Designing a minibinder for a glycosyltransferase 2-like protein

An arginine in a loop marks this site, offering both a positive charge and a broad surface for a binder to lean against. It belongs to the target, a glycosyltransferase 2-like domain-containing protein from Acidobacteriota. Every structure and verdict here reflects a computer model's picture of the interface, with nothing measured at the bench.

Target sequence: MPKISAIVHTRNDAPRLGRLLETLRPCDQVLIIDDSTDDSVQKVAHEYGAALRKCISGVTPGAYAMDAIHEWILCVLPNESLSEGLEASLFSWKEGEPKREDLFAMTIREEKEGQWSELSSEVRLINRRCVNWTGMMPPNLEGAFVLPGHLLRFDHP

Starting binder, 65 residues: DPPLEKFKELIKNFEGIDKEEFERLHEYLVENNPEDRFLFGKLRKAFKKGDEYYFNLFAEQIIAL

Co-folded model of the target and the binder:
């Protein structure tokens, strides 16, 4: 059964993290890359059992994927959360047959002032042994297999 | 490892778990098992919420360690 490390780049986002972390039940590790000015993110990480790395000047954001325990990397933002449908899809994905793809996309739904809109899909689940990237997110790839369910993005905590 | 095996026995039945013993063993295991701390964290969150479905799901994973 494949295991997943979620990577979350954060800067002073402690009020947002709980909502995200509550929806990462399919994940086996959470690794928070912290560029905050205080220890508030560290306290949230401890509460949820997330691993934490301090952001180091000069290290490209994508390099932190090598600090994760597990081969499959889920890239998420502090203002996001997994819908129940996406959580179920990830549980099913872990139980399914060996993966032929090296990356998977997820459909984003954005909330603004109580209104939802569907955005295009984004690559968010990546086998770190097969794909390299330098930014906080892998490059967008047209035609990537899209997992069912939605990754929810919020304007505010 | 005796604390882990004791914890595995404790979490087999969601009902009747001694809260004080759970918190003590959980704290020890989180500090001494950094690679599994998120799993232990999810279990504790489910325990505090009274979410038996997710508690049992995560307990099964811990018992398999």

That arginine is Arg25. Each variant changes the incumbent, meaning the best binder so far.

What happens with R37K, L57V and F58M? Binder Arg37, in helix 3, rests on target Gly49, while Leu57 and Phe58, in helix 4, meet target Phe91 and Arg25 respectively.

Prediction: The modelled interaction gets much weaker. The binder cannot be placed reliably, and no single change can be blamed.

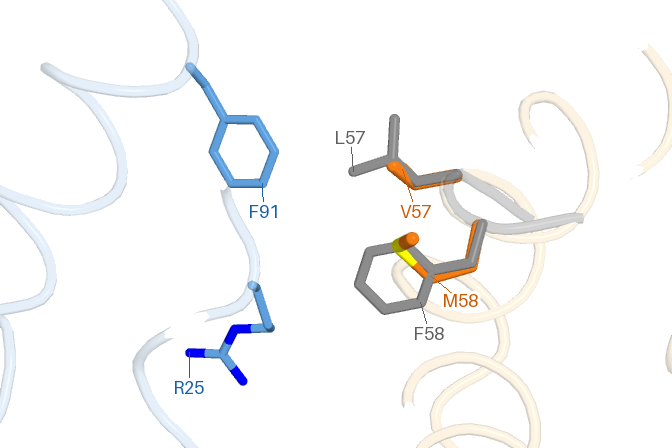
L57V and F58M overlaid on the earlier pose, with old side chains gray, new ones orange, and target Arg25 and Phe91 blue. Only one of the repeated predictions is pictured each time, with dashes for its possible hydrogen bonds; the text follows the consensus of the predictions, so the two can differ.

How do F38Y, Y54H and Q61D fare? Binder Phe38, in helix 3, nestles among target Leu24, Cys27, Asp28, Gln29, Val30 and Gly49, sharing a backbone hydrogen bond with the last. In helix 4, Tyr54 touches target Arg25 and Phe91, and binder Gln61 grazes target Asp28.

Prediction: This is a far poorer predicted binder, with no dependable pose. Added polarity at either ring may disturb packing.

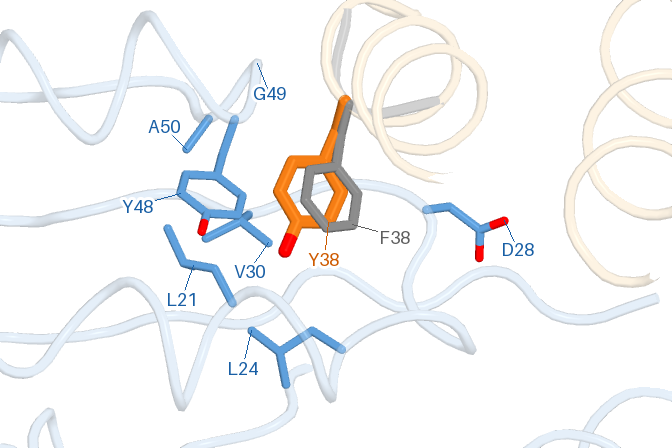
F38Y overlaid near target Leu24, Asp28, Val30 and Gly49.

What about E31R, E35H and F38H? Besides the Phe38 ring, these replace Glu31 in helix 2, which has no steady partner, and loop residue Glu35, which lies against target Ile69.

Prediction: The variant underperforms badly in silico and finds no clear placement. Histidine may be too polar to replace Phe38, though that change is not isolated.

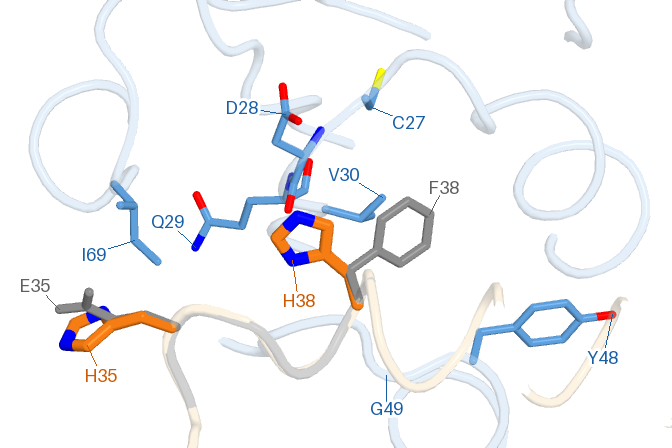
F38H and E35H overlaid near target Val30, Gly49 and Ile69.

What does R37Q do alone, removing the binder's charge beside target Gly49?

Prediction: It is expected to enhance affinity, and the variant becomes the incumbent. Gln37 touches the same glycine, so the contacts leave the gain unexplained.

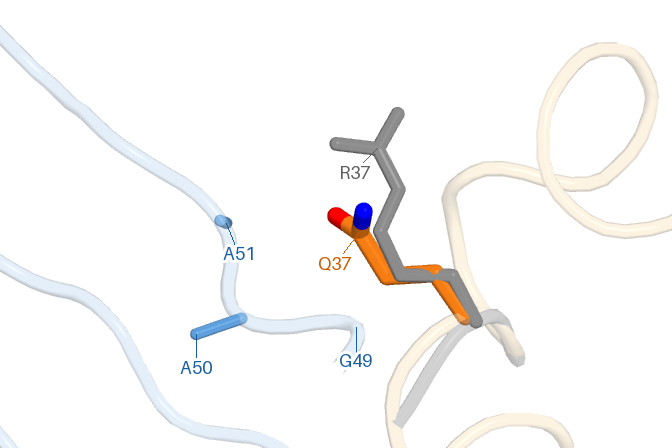
R37Q beside target Gly49, Ala50 and Ala51.

Where do Q37R, K42S and K45E lead? Along helix 3, Gln37 meets target Gly49, and binder Lys42 lies along target Arg25, hydrogen bonding to its backbone and that of Cys27. Binder Lys45 touches target Tyr48 and forms a salt bridge with Glu47.

Prediction: Computed affinity falls sharply, and the pose becomes uncertain. The starting design accommodates Arg37, so suspicion falls on the other changes: serine has little reach, and glutamate could repel target Glu47.

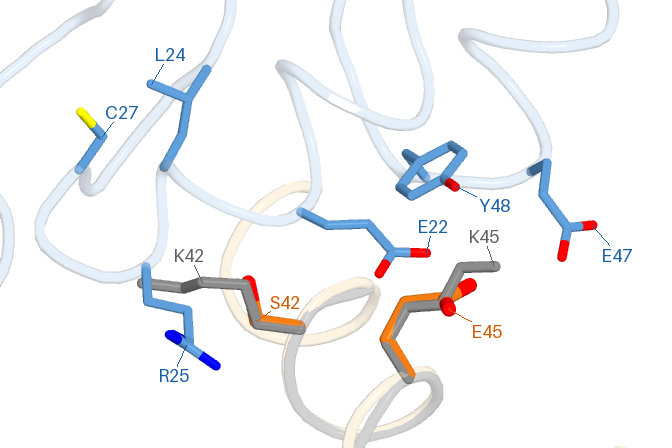
K42S and K45E overlaid near target Arg25, Cys27, Glu47 and Tyr48.

What follows from E35D, F38V and K42P? The old side chains contact target Ile69, the pocket around Val30, and the Arg25 loop, respectively.

Prediction: The result is far inferior by the score, without a trustworthy pose. Valine may underfill the pocket, and proline may distort helix 3.

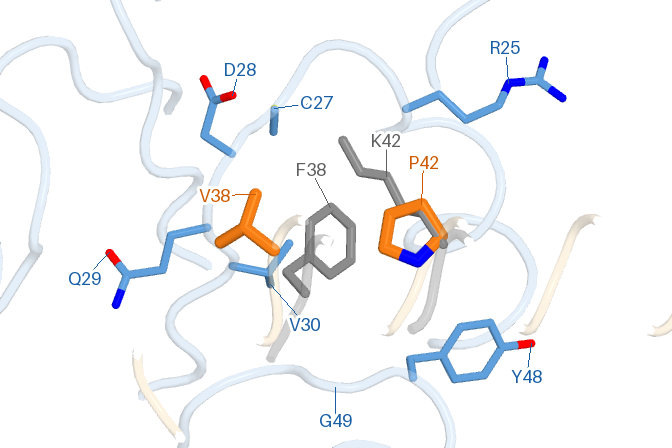
F38V and K42P overlaid near target Arg25, Cys27 and Val30.

How does Y54F fare, taking the hydroxyl off the ring that touches target Arg25 and Phe91?

Prediction: The modelled interaction gets much weaker. No reliable placement emerges in this background, which the contacts do not explain, since Tyr54 shows no hydrogen bond to the target.

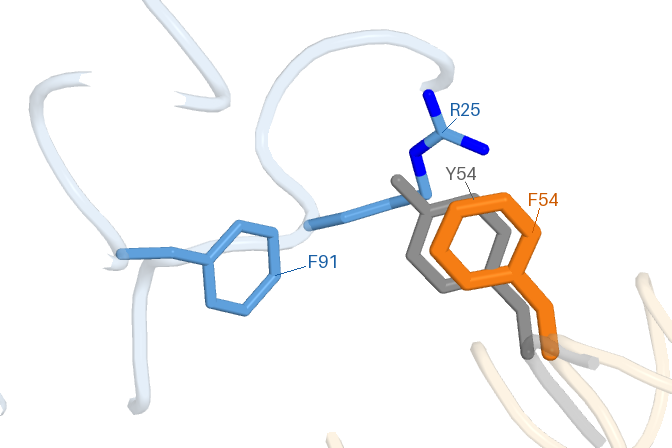
Y54F beside target Arg25 and Phe91.

What about E35D, K45L and Y54F together? The outgoing glutamate touches target Ile69, the lysine Glu47 and Tyr48, and the tyrosine Arg25 and Phe91.

Prediction: This is a far better predicted binder, and all three changes join Gln37 in the incumbent. Asp35 and Phe54 keep their predecessors' partners, while Leu45 gives up the salt bridge and lies against target Glu22 and Tyr48. Nonpolar packing may suit that spot, but leucine cannot take sole credit. Evidently the effect of Y54F alone does not foretell the combination.

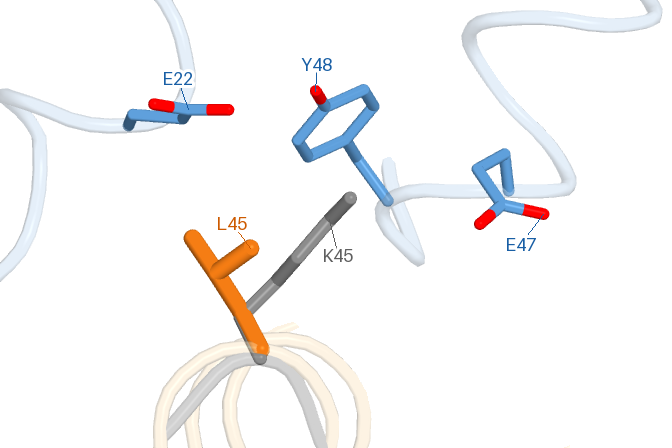
K45L beside target Glu22, Glu47 and Tyr48.

What does F38V do by itself, replacing the ring between target Leu24, Val30 and Gly49?

Prediction: It is expected to reduce affinity greatly. The binder has no settled pose, probably because short, branched valine cannot fill the ring's space.

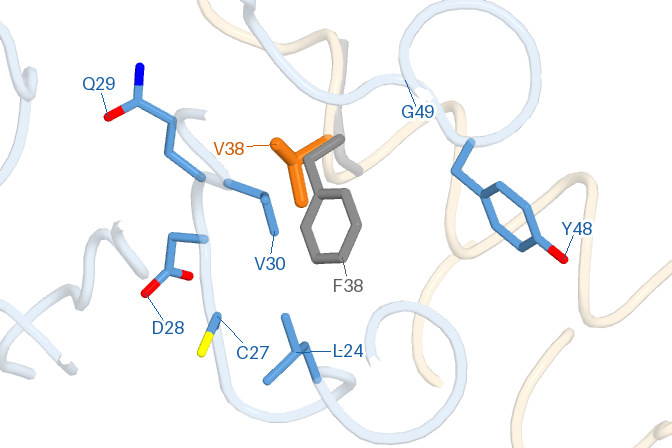
F38V overlaid near target Leu24, Val30 and Gly49.

What comes of R44E? In the incumbent, Arg44 of helix 3 forms a salt bridge with target Glu47.

Prediction: The variant underperforms heavily in silico. Glu44 only brushes target Glu47, suggesting repulsion between acids. Binder Lys48 also loses its bridge to that glutamate, and binder Gln37 and Leu45 part from target Ala51 and Tyr48.

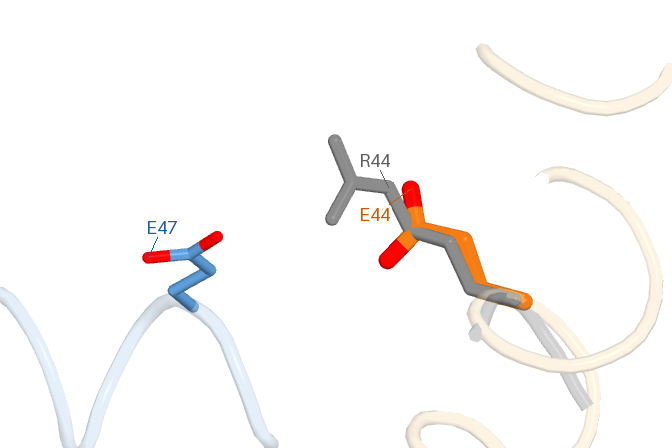
R44E beside target Glu47.

How do F38T, K42W and K49Y fare in helix 3? Binder Phe38 fills the pocket, Lys42 holds the target's Arg25 loop, and binder Lys49 pairs with target Glu22.

Prediction: The modelled interaction weakens greatly, leaving no credible pose. Lost ring packing, hydrogen bonds and charge pairing could each contribute.

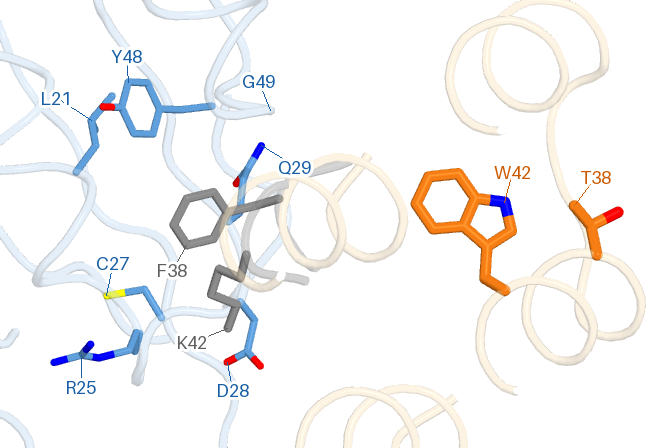
F38T and K42W overlaid near target Arg25, Cys27, Asp28 and Gly49.

What happens with Q37H, F54W and F58E? Gln37 now touches target Gly49 and Ala51. Both binder phenylalanines lean on target Arg25, the first also reaching Phe91.

Prediction: By the score, this is far inferior. His37 keeps only target Gly49, and binder Trp54 only target Arg25, which the new glutamate scarcely reaches. Binder Leu57 also leaves target Phe91, so looser helix 4 packing is a plausible cause.

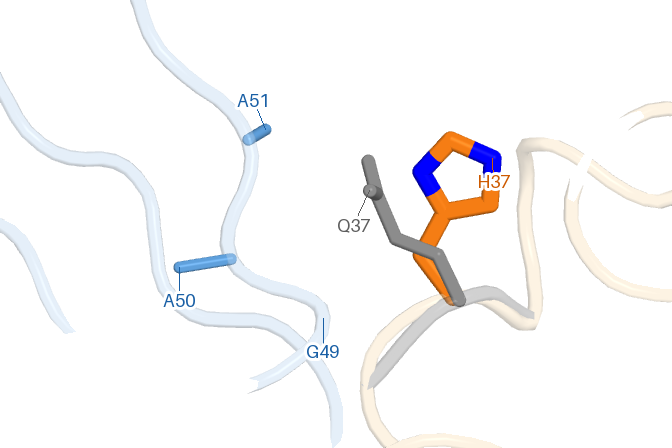
Q37H beside target Gly49, Ala50 and Ala51.

What does F38L do, exchanging the ring in the target's Val30 pocket for another sizeable hydrophobic group?

Prediction: It makes a much poorer predicted binder. Leu38 keeps the backbone hydrogen bond and part of the packing but misses target Leu24 and Cys27. Contacts with target Ile69, Ala51 and Phe91 vanish too, suggesting that the ring seats the whole binder.

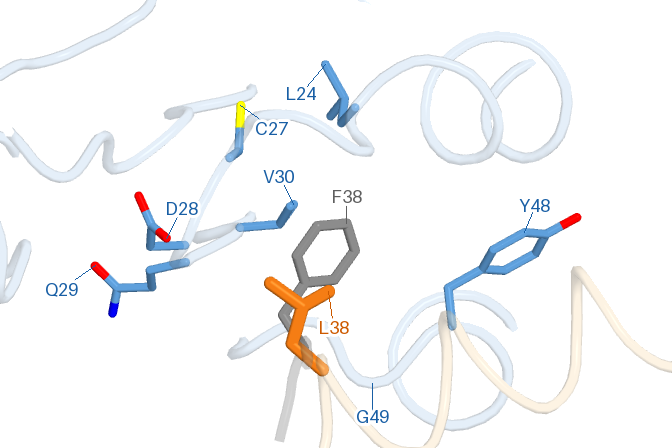
F38L among target Leu24, Cys27, Val30 and Gly49.

What about Q37S, shortening the side chain that meets target Gly49 and Ala51?

Prediction: Expected affinity is about the same, and the incumbent stays. Ser37 loses the alanine but still touches the glycine and hydrogen bonds to its backbone, perhaps an even trade.

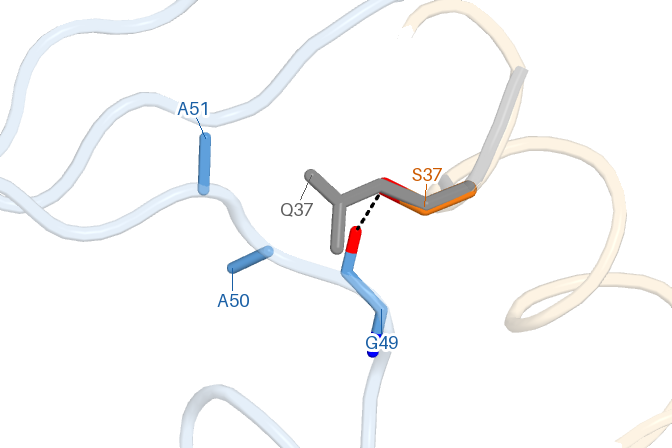
Q37S beside target Gly49, Ala50 and Ala51.

Where do R44L, K48Q and F58V lead? Both basic residues, on helix 3, pair with target Glu47, while binder Phe58 rests on target Arg25.

Prediction: The variant markedly underperforms in silico. None of the new side chains holds a steady contact, and binder Phe54 and Leu57 lose target Phe91. Both charge pairing and packing probably matter.

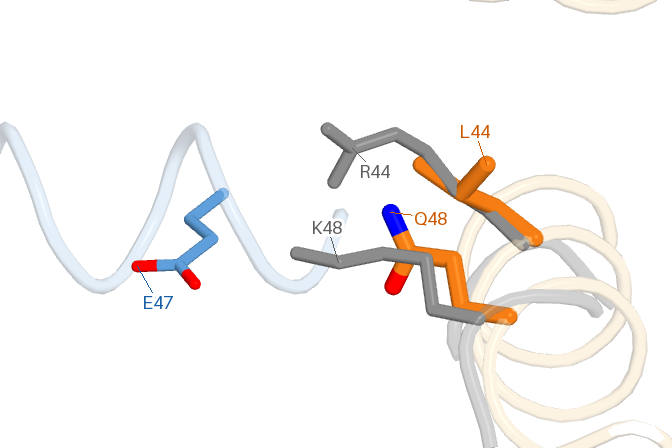
R44L and K48Q beside target Glu47.

What follows from F38L, L45M and D51E? Binder Phe38 occupies the pocket, Leu45 meets target Glu22 and Tyr48, and Asp51, in a binder loop, skims target Arg25.

Prediction: The modelled interaction is much weaker. Met45 keeps the same partners and Glu51 gains a salt bridge to target Arg25, but binder Leu38 again misses target Leu24 and Cys27, and the Ile69 and Ala51 contacts go. The new bridge apparently cannot make up for the ring.

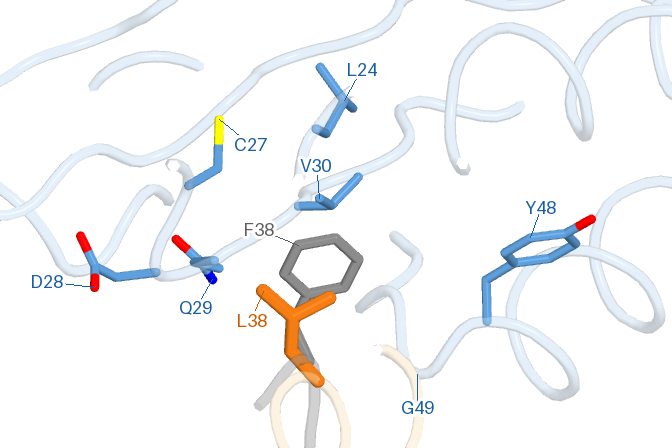
F38L among target Leu24, Cys27, Val30 and Gly49.

How do D35N, Q37S and F54R fare? The aspartate touches target Ile69, the glutamine Gly49 and Ala51, and the phenylalanine Arg25 and Phe91.

Prediction: Together they are expected to reduce affinity. Asn35 keeps its partner, and Ser37 again bonds to the backbone of target Gly49. Binder Arg54 loses target Phe91 and presses a like charge against Arg25, the likeliest cost, since Q37S alone makes little difference.

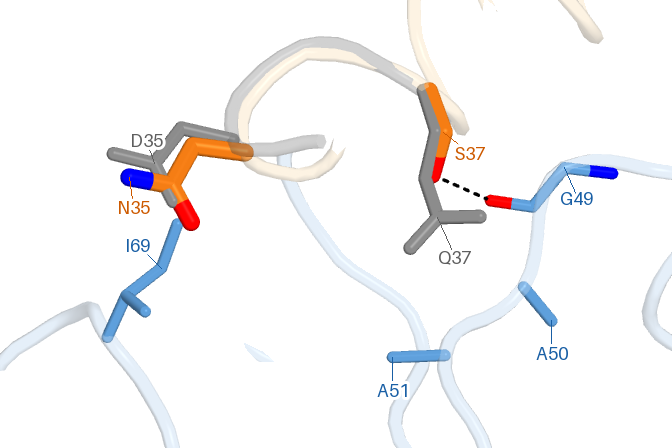
Q37S and D35N beside target Gly49, Ala51 and Ile69.

What does Q37I do, replacing the polar side chain at target Gly49 and Ala51 with a hydrophobic one?

Prediction: The variant is inferior by the score. Ile37 touches only the glycine, and may suffer because it loses the alanine without gaining serine's hydrogen bond.

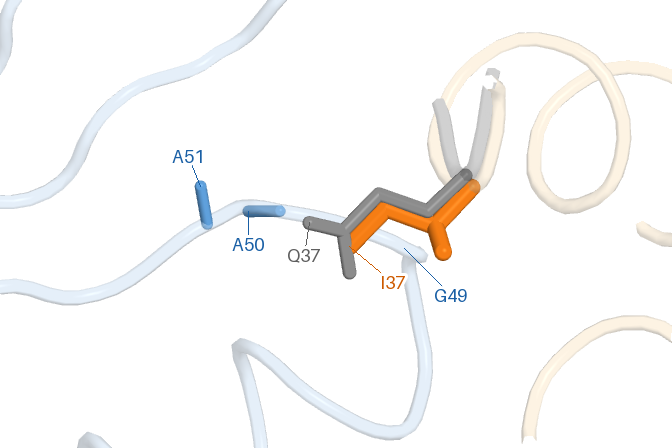
Q37I beside target Gly49, Ala50 and Ala51.

The best design overall carries E35D, R37Q, K45L and Y54F. It is a far better predicted binder than the start, with a confidently modelled interface.

Final sequence: DPPLEKFKELIKNFEGIDKEEFERLHEYLVENNPDDQFLFGKLRLAFKKGDEYFFNLFAEQIIAL

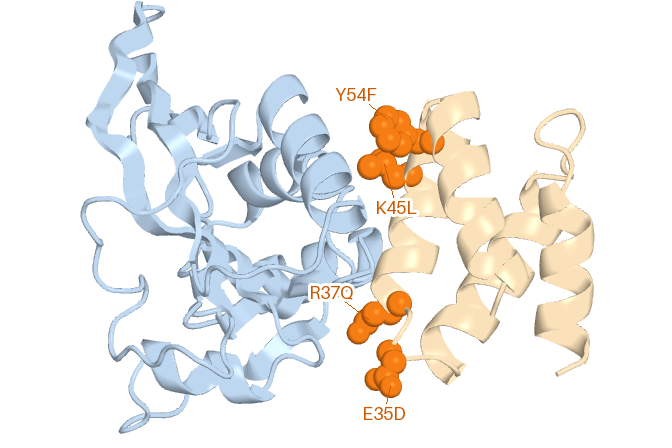
The final complex, with the target pale blue, the binder pale orange, and side chains that differ from the start as orange spheres.

What, then, does this target want? The predictions favor phenylalanine at binder position 38, reaching target Leu24 and Cys27 while its backbone bonds to Gly49. They also favor positive charge facing target Glu47, supplied by binder Arg44 and Lys48, with the clearest evidence for Arg44. At position 37, neutral, polar glutamine or serine does best.

With less certainty, because the changes come in groups, they favor lysine at 42 for the target's loop backbone, lysine at 49 for target Glu22, and the combination of binder Asp35, Leu45 and Phe54. Hydrophobic side chains at 54, 57 and 58 cover target Arg25 and Phe91. The predictions discourage smaller or more polar residues at 38, an acid at 44, isoleucine at 37, Y54F without its companion changes, and probably a positive charge against target Arg25.